Target, an HTH cro/C1-type domain-containing protein from Campylobacterales: MTRKDLINKIQTRRKKLNITIENLSKISHIGTRTLNRFLSGDDVKLSTIEKITQTLGLDFAGNEVVKLKDLMEKRANKKAIFLASLVQGTSSLEMQGLDKDGIENIISNFKQELLNGQYKDKLWVA

Starting nanobody binder, numbered sequentially along the chain: QVQLVESGGGSVQAGGSLRLSCAASGVNSDNFVMGWFRQAPGKQREFVAAILANERNKYYADSVKGRFTITRDNAKNTMYLQMDSLKPEDTAVYYCNAIDVSLDSPDGRYWGQGTQVTVSS

This is the structural model for those sequences.
């Protein structure tokens, strides 16, 4: 396993997930400059590589640890919960929104739209 | 830039009806959830209703279910709130709200300046 082989596996995985360099940078909490340096073959900290591989569901050898479908499901769920919180204006006063069934319904609808519907191209936008 | 302008507020007797409008500009209808919040004097702003970009999925606070109807016309970038069977408790400033679903940030959330609704006994 070479660093070039890992970079190629990361790029293949990123492209399969349809994640731009900009959005990978935001989701993994790595500066765009640092991410581009790594992808071009420059030395970076091991912790930087760890953040990238964990975001993509890969180990340090670039092998799949989280199936592609499960990774997308986790991302859709996280983003759907966040969007639902904005819609109902959730605050420290939890009595001011939708009931539990309504919250679950709007989260489910956002998740479906992010995975299979009109927001599919927004799944990995951060 | 996103701008939201409410209209249709006013004074009405209990049991009456009003229809609020929210004209949006700078909005791609496909990417925005729209909704209404209200704030009564001395109270925190509270959720009233929301409608997804598909114009079909609608959500209401329990206090307004069966009395209020949210709709949107994506061709006109305009959202409406039909308020029937109004009660004095509905008295508030009503705010139009829009959320850019493409963003993973509170920065994609926009507000209008509000329109006053007053319901007298």
């Amino acid at each position: 396993m070479t660093r070039k082989d890992l970079i190629n596996k990361i790029q293949t995985r990123r492209k399969k997930l349809n994640i731009t360099i900009e959005n990978l940078s935001k989701i993994s909490h790595i500066g765009t400059r640092t991410l581009n340096r790594f992808l071009s073959g420059d030395d970076v900290k091991l912790s930087t590589i760890e953040k990238i591989t964990q975001t993509l569901g890969l180990d340090f050898a670039g092998n799949e640890v989280v199936k592609l479908k499960d990774l997308m499901e986790k991302r859709a769920n996280k983003k759907a919960i966040f969007l639902a919180s904005l819609v109902q204006g959730t605050s420290s006063l939890e009595m001011q929104g939708l009931d539990k069934d309504g919250i679950e319904n709007i989260i489910s609808n956002f998740k479906q739209e992010l995975l299979n519907g009109q927001y599919k191209d927004k799944l990995w936008v951060a | 830039q996103v701008q939201l302008v409410e209209s249709g507020g006013g004074s009405v007797q209990a049991g009456g009806s009003l229809r609020l409008s929210c004209a949006a500009s700078g909005v791609n209808s496909d990417n925005f959830v729209m909704g209404w919040f209200r704030q009564a004097p001395g109270k925190q702003r509270e959720f009233v209703a929301a409608i997804l970009a598909n114009e079909r999925n609608k959500y209401y606070a329990d206090s307004v279910k069966g009395r209020f109807t949210i709709t949107r016309d994506n061709a006109k970038n305009t959202m409406y709130l039909q308020m029937d069977s109004l009660k004095p408790e509905d008295t508030a400033v009503y705010y139009c709200n829009a959320i850019d679903v493409s963003l993973d940030s509170p920065d994609g959330r926009y507000w209008g300046q509000g329109t006053q609704v007053t319901v007298s006994s």

Every structure and every effect on binding described here was computed, not measured.

## Mutant 1: S102I and R109E

The starting nanobody served as the template, the best design so far. In its CDR3, Ser102 lay against target Lys122 and made a backbone hydrogen bond to Lys79, while Arg109 rested on target Leu86 and bonded to its backbone.

The S102I/R109E variant was predicted to bind far less tightly, and no reliable complex emerged. Glutamate cannot donate a hydrogen bond as arginine does, which may have mattered, though either edit could have been responsible.

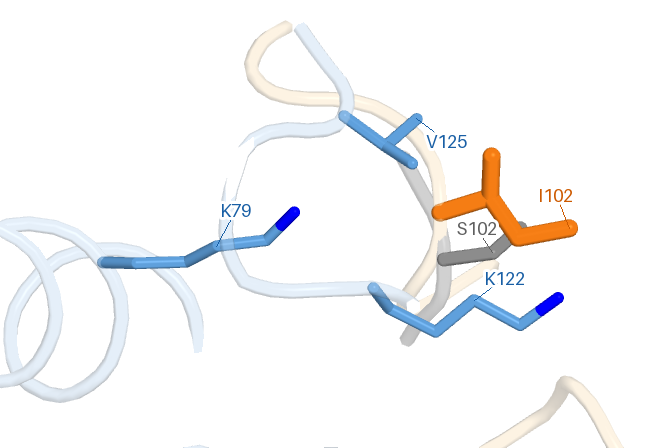
S102I near target Lys79, Lys122 and Val125, with the old side chain gray, the new one orange and target residues blue. Here and below, any dashes link polar atoms that lie close in one sampled model; the text counts only contacts that most of the models share.

## Mutant 2: L52F, N54G, Y59H and D104A

In CDR2, Leu52 contacted target Asn109 and Phe110, Asn54 grazed Glu113 and Gln118, and Tyr59 covered Leu98, Asn105 and Ile106, hydrogen-bonding to Asn105. CDR3's Asp104 formed a salt bridge with target Arg75 and touched Ala126.

Here the edits lowered predicted binding. Phe52 additionally reached target Glu113 and Tyr119, but His59 left Leu98 and moved its hydrogen bond to Asn109. Gly54 and Ala104 made little contact. Losses, including the salt bridge, apparently outweighed the gains.

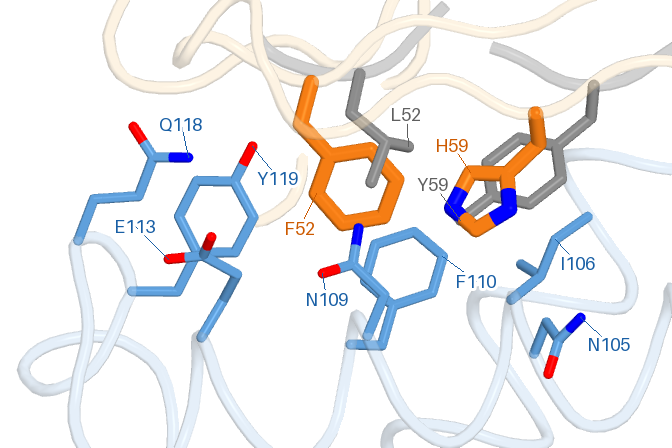
Y59H and L52F beside target Asn105, Ile106, Asn109, Phe110, Glu113 and Tyr119.

## Mutant 3: N54K, N57Q, I99W and R109F

Binder Asn54 and Asn57 only brushed the target. In CDR3, Ile99 sat against target Leu86 and Val87, and Arg109 also held Leu86.

When these edits were introduced, the modelled complex was much weaker, with no trustworthy arrangement. Tryptophan may have crowded the hydrophobic patch, and phenylalanine could not supply arginine's hydrogen bond, but the causes were inseparable.

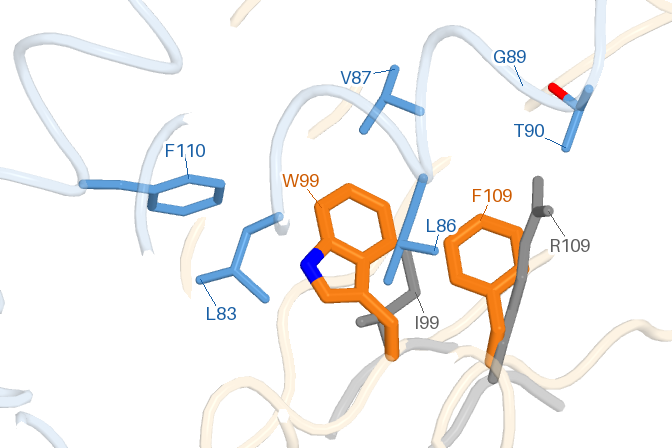
I99W and R109F near target Leu83, Leu86, Val87 and Phe110.

## Mutant 4: N31D and M34L

Both edits fell in CDR1, where Asn31 lightly touched target Lys122 and Met34 had no lasting target contact.

The variant kept roughly the same predicted affinity, so the template stayed. Asp31 formed a salt bridge with Lys122, while Leu34 remained uninvolved. The new charge pair may have been offset elsewhere: binder Val33 lost target Val87, and Tyr59 lost Leu98 and its bond to Asn105.

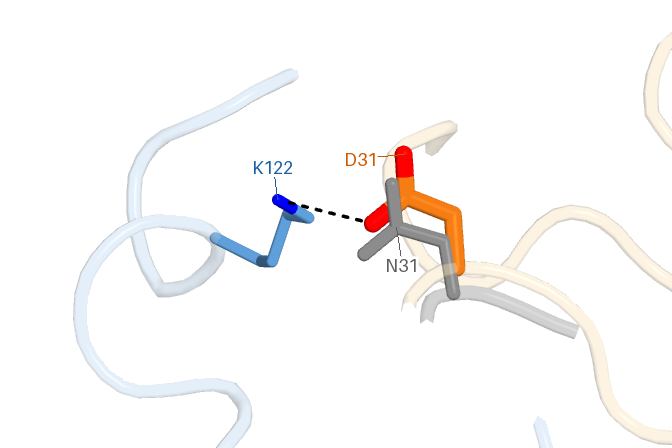
N31D beside target Lys122.

## Mutant 5: L52Y and I99L

These edits altered two hydrophobic contacts, binder Leu52 on target Asn109 and Phe110, and binder Ile99 on Leu86 and Val87.

Given this pair, the binder was expected to bind far worse, and it could not be placed with confidence. Tyrosine adds bulk, and leucine branches farther from the backbone than isoleucine, so either might have spoiled the fit.

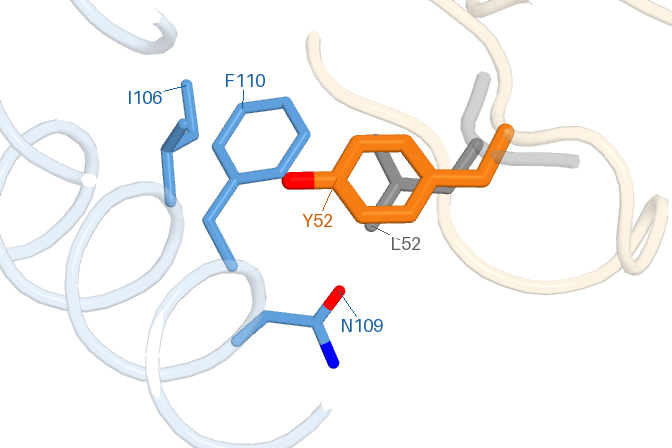
L52Y near target Ile106, Asn109 and Phe110.

## Mutant 6: I99V and S105V

In CDR3, Ile99 leaned on target Leu86 and Val87, whereas Ser105 just skimmed Phe82 and Leu86.

This variant was predicted to bind less tightly than the template. Val99 kept both partners, perhaps because it branches like isoleucine, and Val105 still only skimmed the surface. Farther away, binder Tyr59 lost target Leu98 and its bond to Asn105. Contacts at the edited sites did not explain the decline.

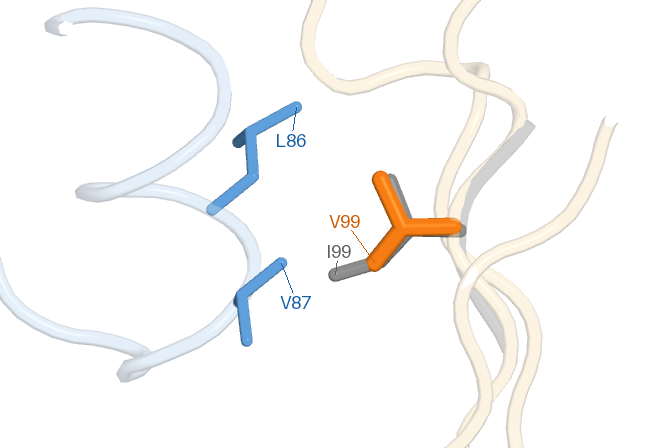
I99V against target Leu86 and Val87.

## Mutant 7: S105R and R109D

Binder Ser105 lay at the fringe of target Phe82 and Leu86, and Arg109 was hydrogen-bonded to the Leu86 backbone.

Here the edits reduced computed binding and left the binder's position uncertain. Aspartate is short and lacks arginine's hydrogen-bond donors, and an arginine at position 105 was evidently no substitute.

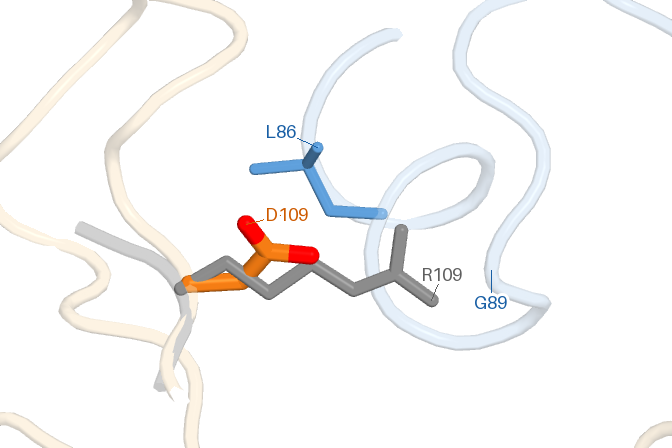
R109D near target Leu86 and Gly89.

## Mutant 8: L103P and R109Q

CDR3's Leu103 made glancing contact with target Lys79, Phe82 and Leu83, while Arg109 engaged Leu86.

With these edits, the predicted complex was much weaker and had no dependable geometry. Proline may have distorted the loop. Glutamine can donate hydrogen bonds, but might have lacked arginine's reach or charge.

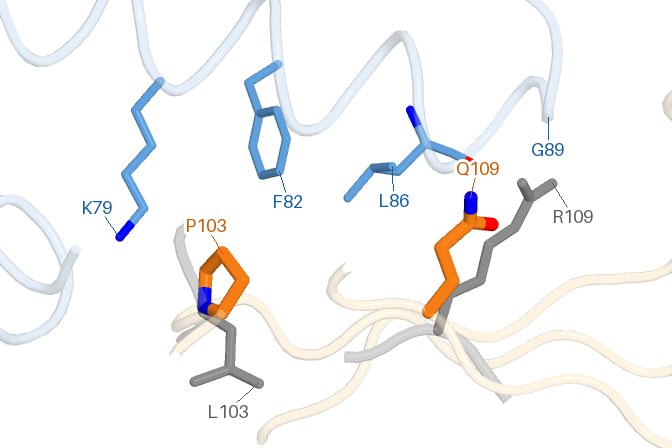
L103P and R109Q near target Lys79, Phe82, Leu86 and Gly89.

## Mutant 9: V33F and R109L

CDR1's Val33 nestled against target Val87 and Phe110, close to where binder Arg109 met Leu86.

The variant lost predicted affinity, and no convincing complex was found. Phenylalanine may have been too large for valine's space, while leucine offered no side-chain hydrogen bond. Every replacement of Arg109 had now accompanied an uncertain complex, though always alongside other edits.

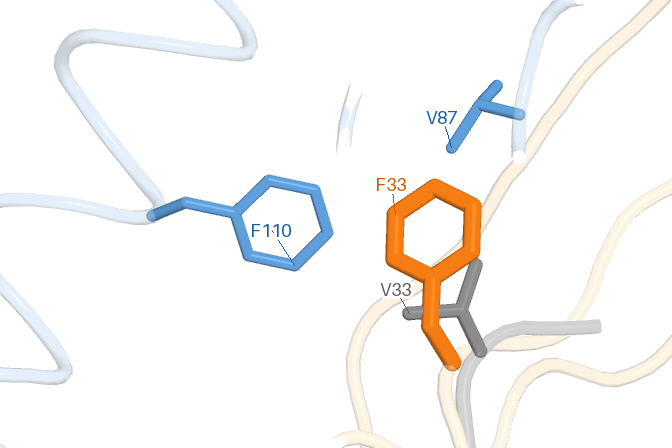
V33F beside target Val87 and Phe110.

## Mutant 10: N57L and I99V

CDR2's Asn57 scarcely reached target Asn109, and CDR3's Ile99 contacted Leu86 and Val87.

Given these edits, the binder was expected to bind about as well, and the template was retained. Leu57 settled against target Asn109 and Glu113, Val99 kept its partners, and binder Tyr59 shifted from Leu98 and Asn105 toward Asn109. Comparison with mutant 6 suggested that either S105V had been costly there or N57L compensated for Val99 here.

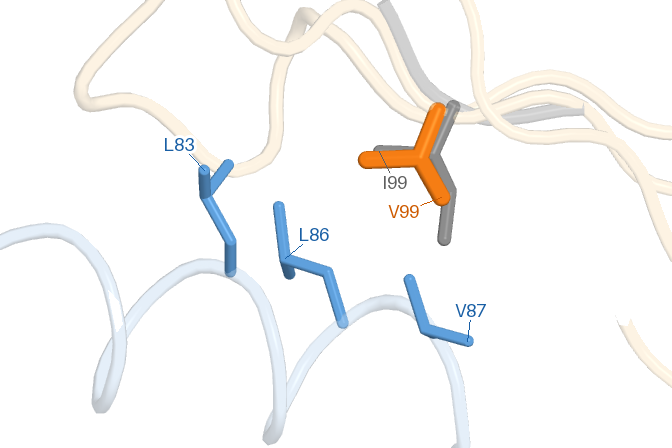
I99V near target Leu83, Leu86 and Val87.

## Mutant 11: D30N and D104N

These edits removed negative charge from binder Asp30, which brushed target Gln118 and Tyr119, and from Asp104, which paired with Arg75 and touched Ala126.

The variant was predicted to bind about as tightly as the template and was not adopted. Asn30 remained peripheral. Asn104 lost the salt bridge but lay against target Phe82 and Ala126, suggesting that packing could stand in for charge at this site.

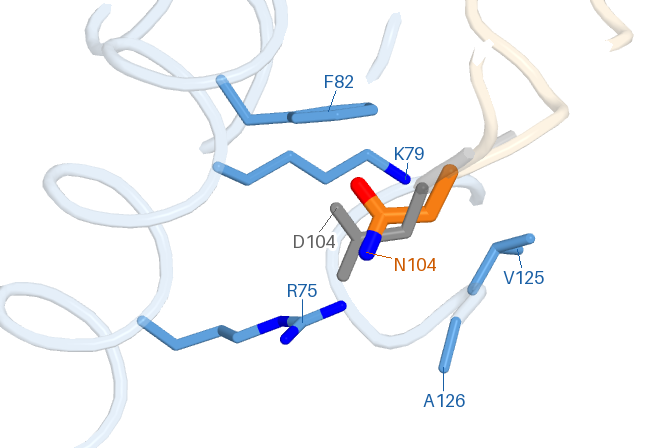
D104N among target Arg75, Lys79, Phe82 and Ala126.

## Mutant 12: V101L, S102W, L103I and S105L

In CDR3, Val101 contacted target Leu83 and Tyr119, and Ser102 met Lys79 and Lys122. Leu103 and Ser105 had only marginal contacts around target Phe82.

Here the edits lowered predicted binding, with no well-defined complex. The added bulk, especially tryptophan, may have kept the loop from lying against the target, although no edit was tested alone.

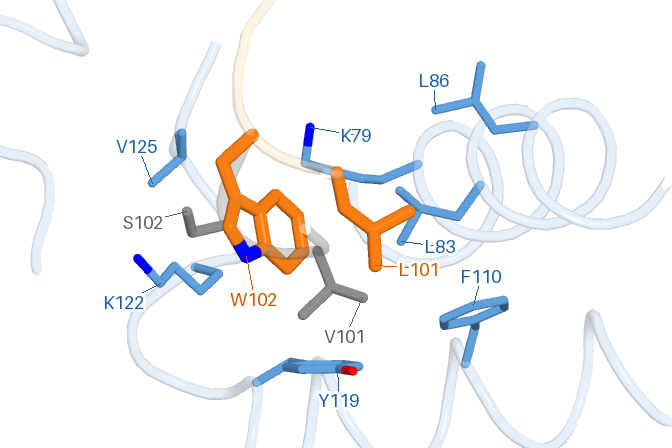
S102W and V101L near target Lys79, Leu83, Tyr119 and Lys122.

## Mutant 13: N31S, Y59R, V101S and P106F

Binder Asn31 grazed target Lys122, and Tyr59 covered Leu98, Asn105 and Ile106. In CDR3, Val101 touched target Leu83 and Tyr119, and Pro106 touched Phe82.

When these edits were made, the modelled complex was far weaker and its arrangement unreliable. Charged or polar groups at positions 59 and 101 probably suited their largely hydrophobic partners poorly, and removing proline may have loosened CDR3.

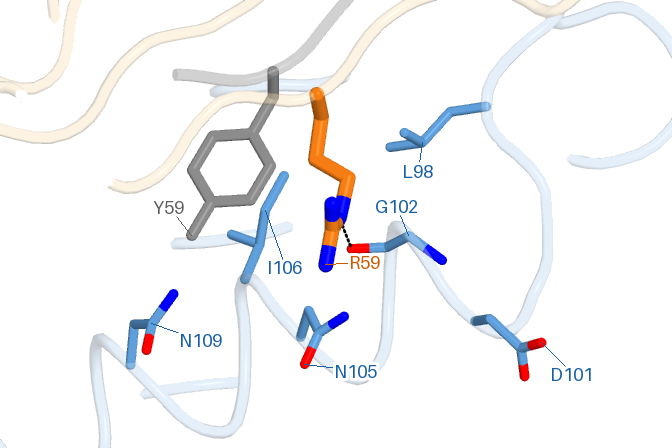
Y59R near target Leu98, Asn105, Ile106 and Asn109.

## Mutant 14: D30F and L52E

CDR1's Asp30 hovered at the edge of target Gln118 and Tyr119, while CDR2's Leu52 rested on Asn109 and Phe110.

The variant gained predicted affinity and became the template. Glu52 lay along target Phe110 and Tyr119 and hydrogen-bonded to Gln118 and Tyr119, despite the nearby negative charge of Glu113. Phe30 only brushed Tyr119. The framework also engaged, with Gln44 bonding to the backbone of target Ser92 and Arg45 to that of Met95, although Tyr59 left Asn105 and Ser102 left Lys122. Glutamate's hydrogen bonds were a plausible source of the gain, but the edits were not separated.

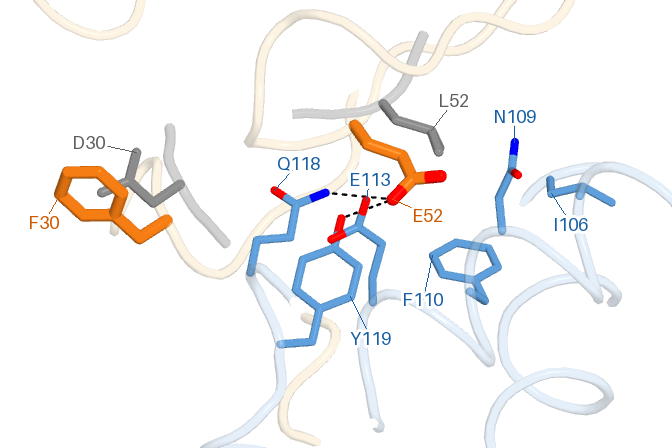
L52E and D30F near target Phe110, Glu113, Gln118 and Tyr119.

## Mutant 15: N31D, E55G, S102G and D104Y

In the new template, Asn31 grazed target Lys122, Glu55 had no stable contact, and Ser102 bonded through its backbone to Lys79. Asp104 formed salt bridges with target Arg75 and Lys79 and touched Ala126.

Given these edits, the binder was expected to bind better, and all were carried forward. Tyr104 traded the salt bridges for packing across target Arg75, Lys79, Phe82 and Ala126, plus a hydrogen bond to the Lys78 backbone. Asp31 paired with Lys122, Gly102 kept the backbone bond, and Gly55 made no steady contact. Binder Ala53 and Asn54 gained bonds to target Tyr119 and Gln118, respectively, while Gln44 lost its contacts. Broader packing and more flexible loops may both have helped.

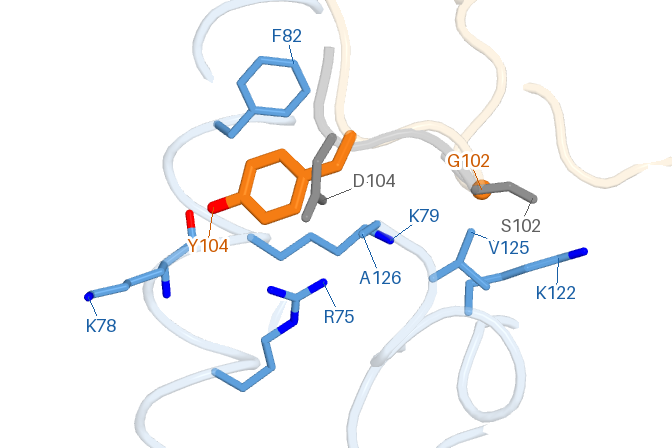
D104Y and S102G near target Arg75, Lys78, Lys79, Phe82 and Ala126.

## Mutant 16: E52R and L103E

Binder Glu52 contacted target Phe110, bonded to Gln118 and Tyr119, and sat near Glu113. Leu103 lightly touched target Phe82 and Leu83.

This variant was predicted to bind much less tightly than the template, with no credible complex. Arginine might have paired with Glu113, but was perhaps too long and could not accept hydrogen bonds as glutamate did. Glu103 may also have placed an unwelcome charge beside hydrophobic residues.

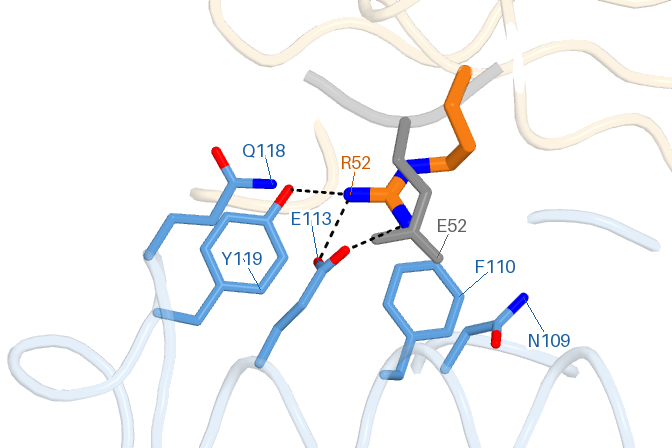
E52R near target Phe110, Glu113, Gln118 and Tyr119.

## Mutant 17: S29A and Y104E

CDR1's Ser29 had no persistent target contact. CDR3's Tyr104 spread over target Arg75, Lys79, Phe82 and Ala126 and bonded to the Lys78 backbone.

Here the edits raised predicted binding, and both were kept. Glu104 restored the Arg75 salt bridge while still packing against Lys79, Phe82 and Ala126, although the Lys78 bond and binder Pro106's contact with Phe82 disappeared. Being longer than aspartate, glutamate probably combined charge pairing with packing. Ala29 still had no steady contact, but an indirect contribution remained possible.

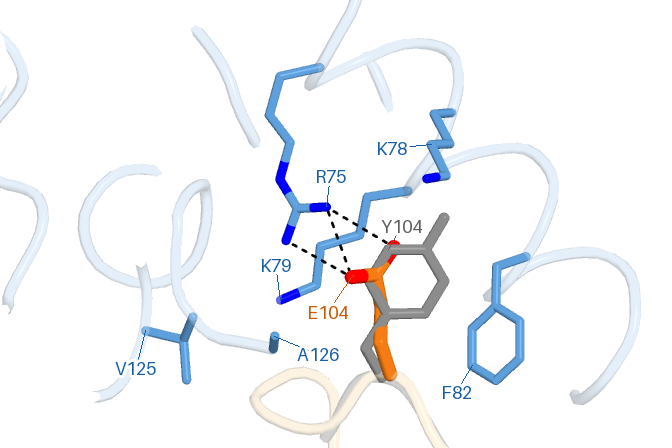
Y104E among target Arg75, Lys79, Phe82 and Ala126.

## What the predictions favor

Mutant 17 was the best design overall, with a confidently modelled interface and far stronger predicted binding than the starting nanobody. It carried S29A, D30F, N31D, L52E, E55G, S102G and D104E.

Final sequence: QVQLVESGGGSVQAGGSLRLSCAASGVNAFDFVMGWFRQAPGKQREFVAAIEANGRNKYYADSVKGRFTITRDNAKNTMYLQMDSLKPEDTAVYYCNAIDVGLESPDGRYWGQGTQVTVSS

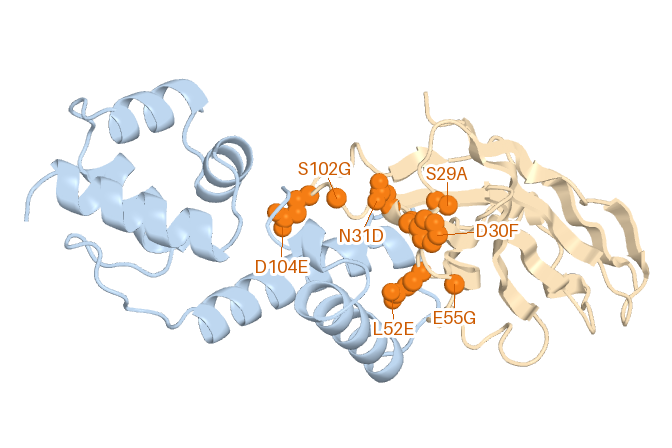
The final complex, with the target pale blue, the binder pale orange and side chains that differ from the start as orange spheres.

The predictions favored compact, branched hydrophobic residues at binder positions 33, 99 and 101, facing target Leu86, Val87, Phe110 and Tyr119. Framework Phe37 and Phe47 covered target Val87 and Gln88, and Tyr59 covered Ile106. Binder Arg109 appeared worth preserving: it held target Leu86 and, in the final model, formed a salt bridge with Glu94.

Around that core, the favored side chains were acidic: Glu52 to hydrogen-bond with target Gln118 and Tyr119, Glu104 to pair with Arg75 while packing against Phe82, and Asp31 to meet Lys122, though that last bridge brought no net gain in mutant 4. Position 102 bonded through its backbone and did well with serine or glycine.

Since edits always came in groups, the cautions are inferences. The predictions argued against replacing Arg109, adding bulk at positions 33, 99 or 102, placing aromatic residues or arginine at 52, and introducing polar or charged groups at 101 or 103.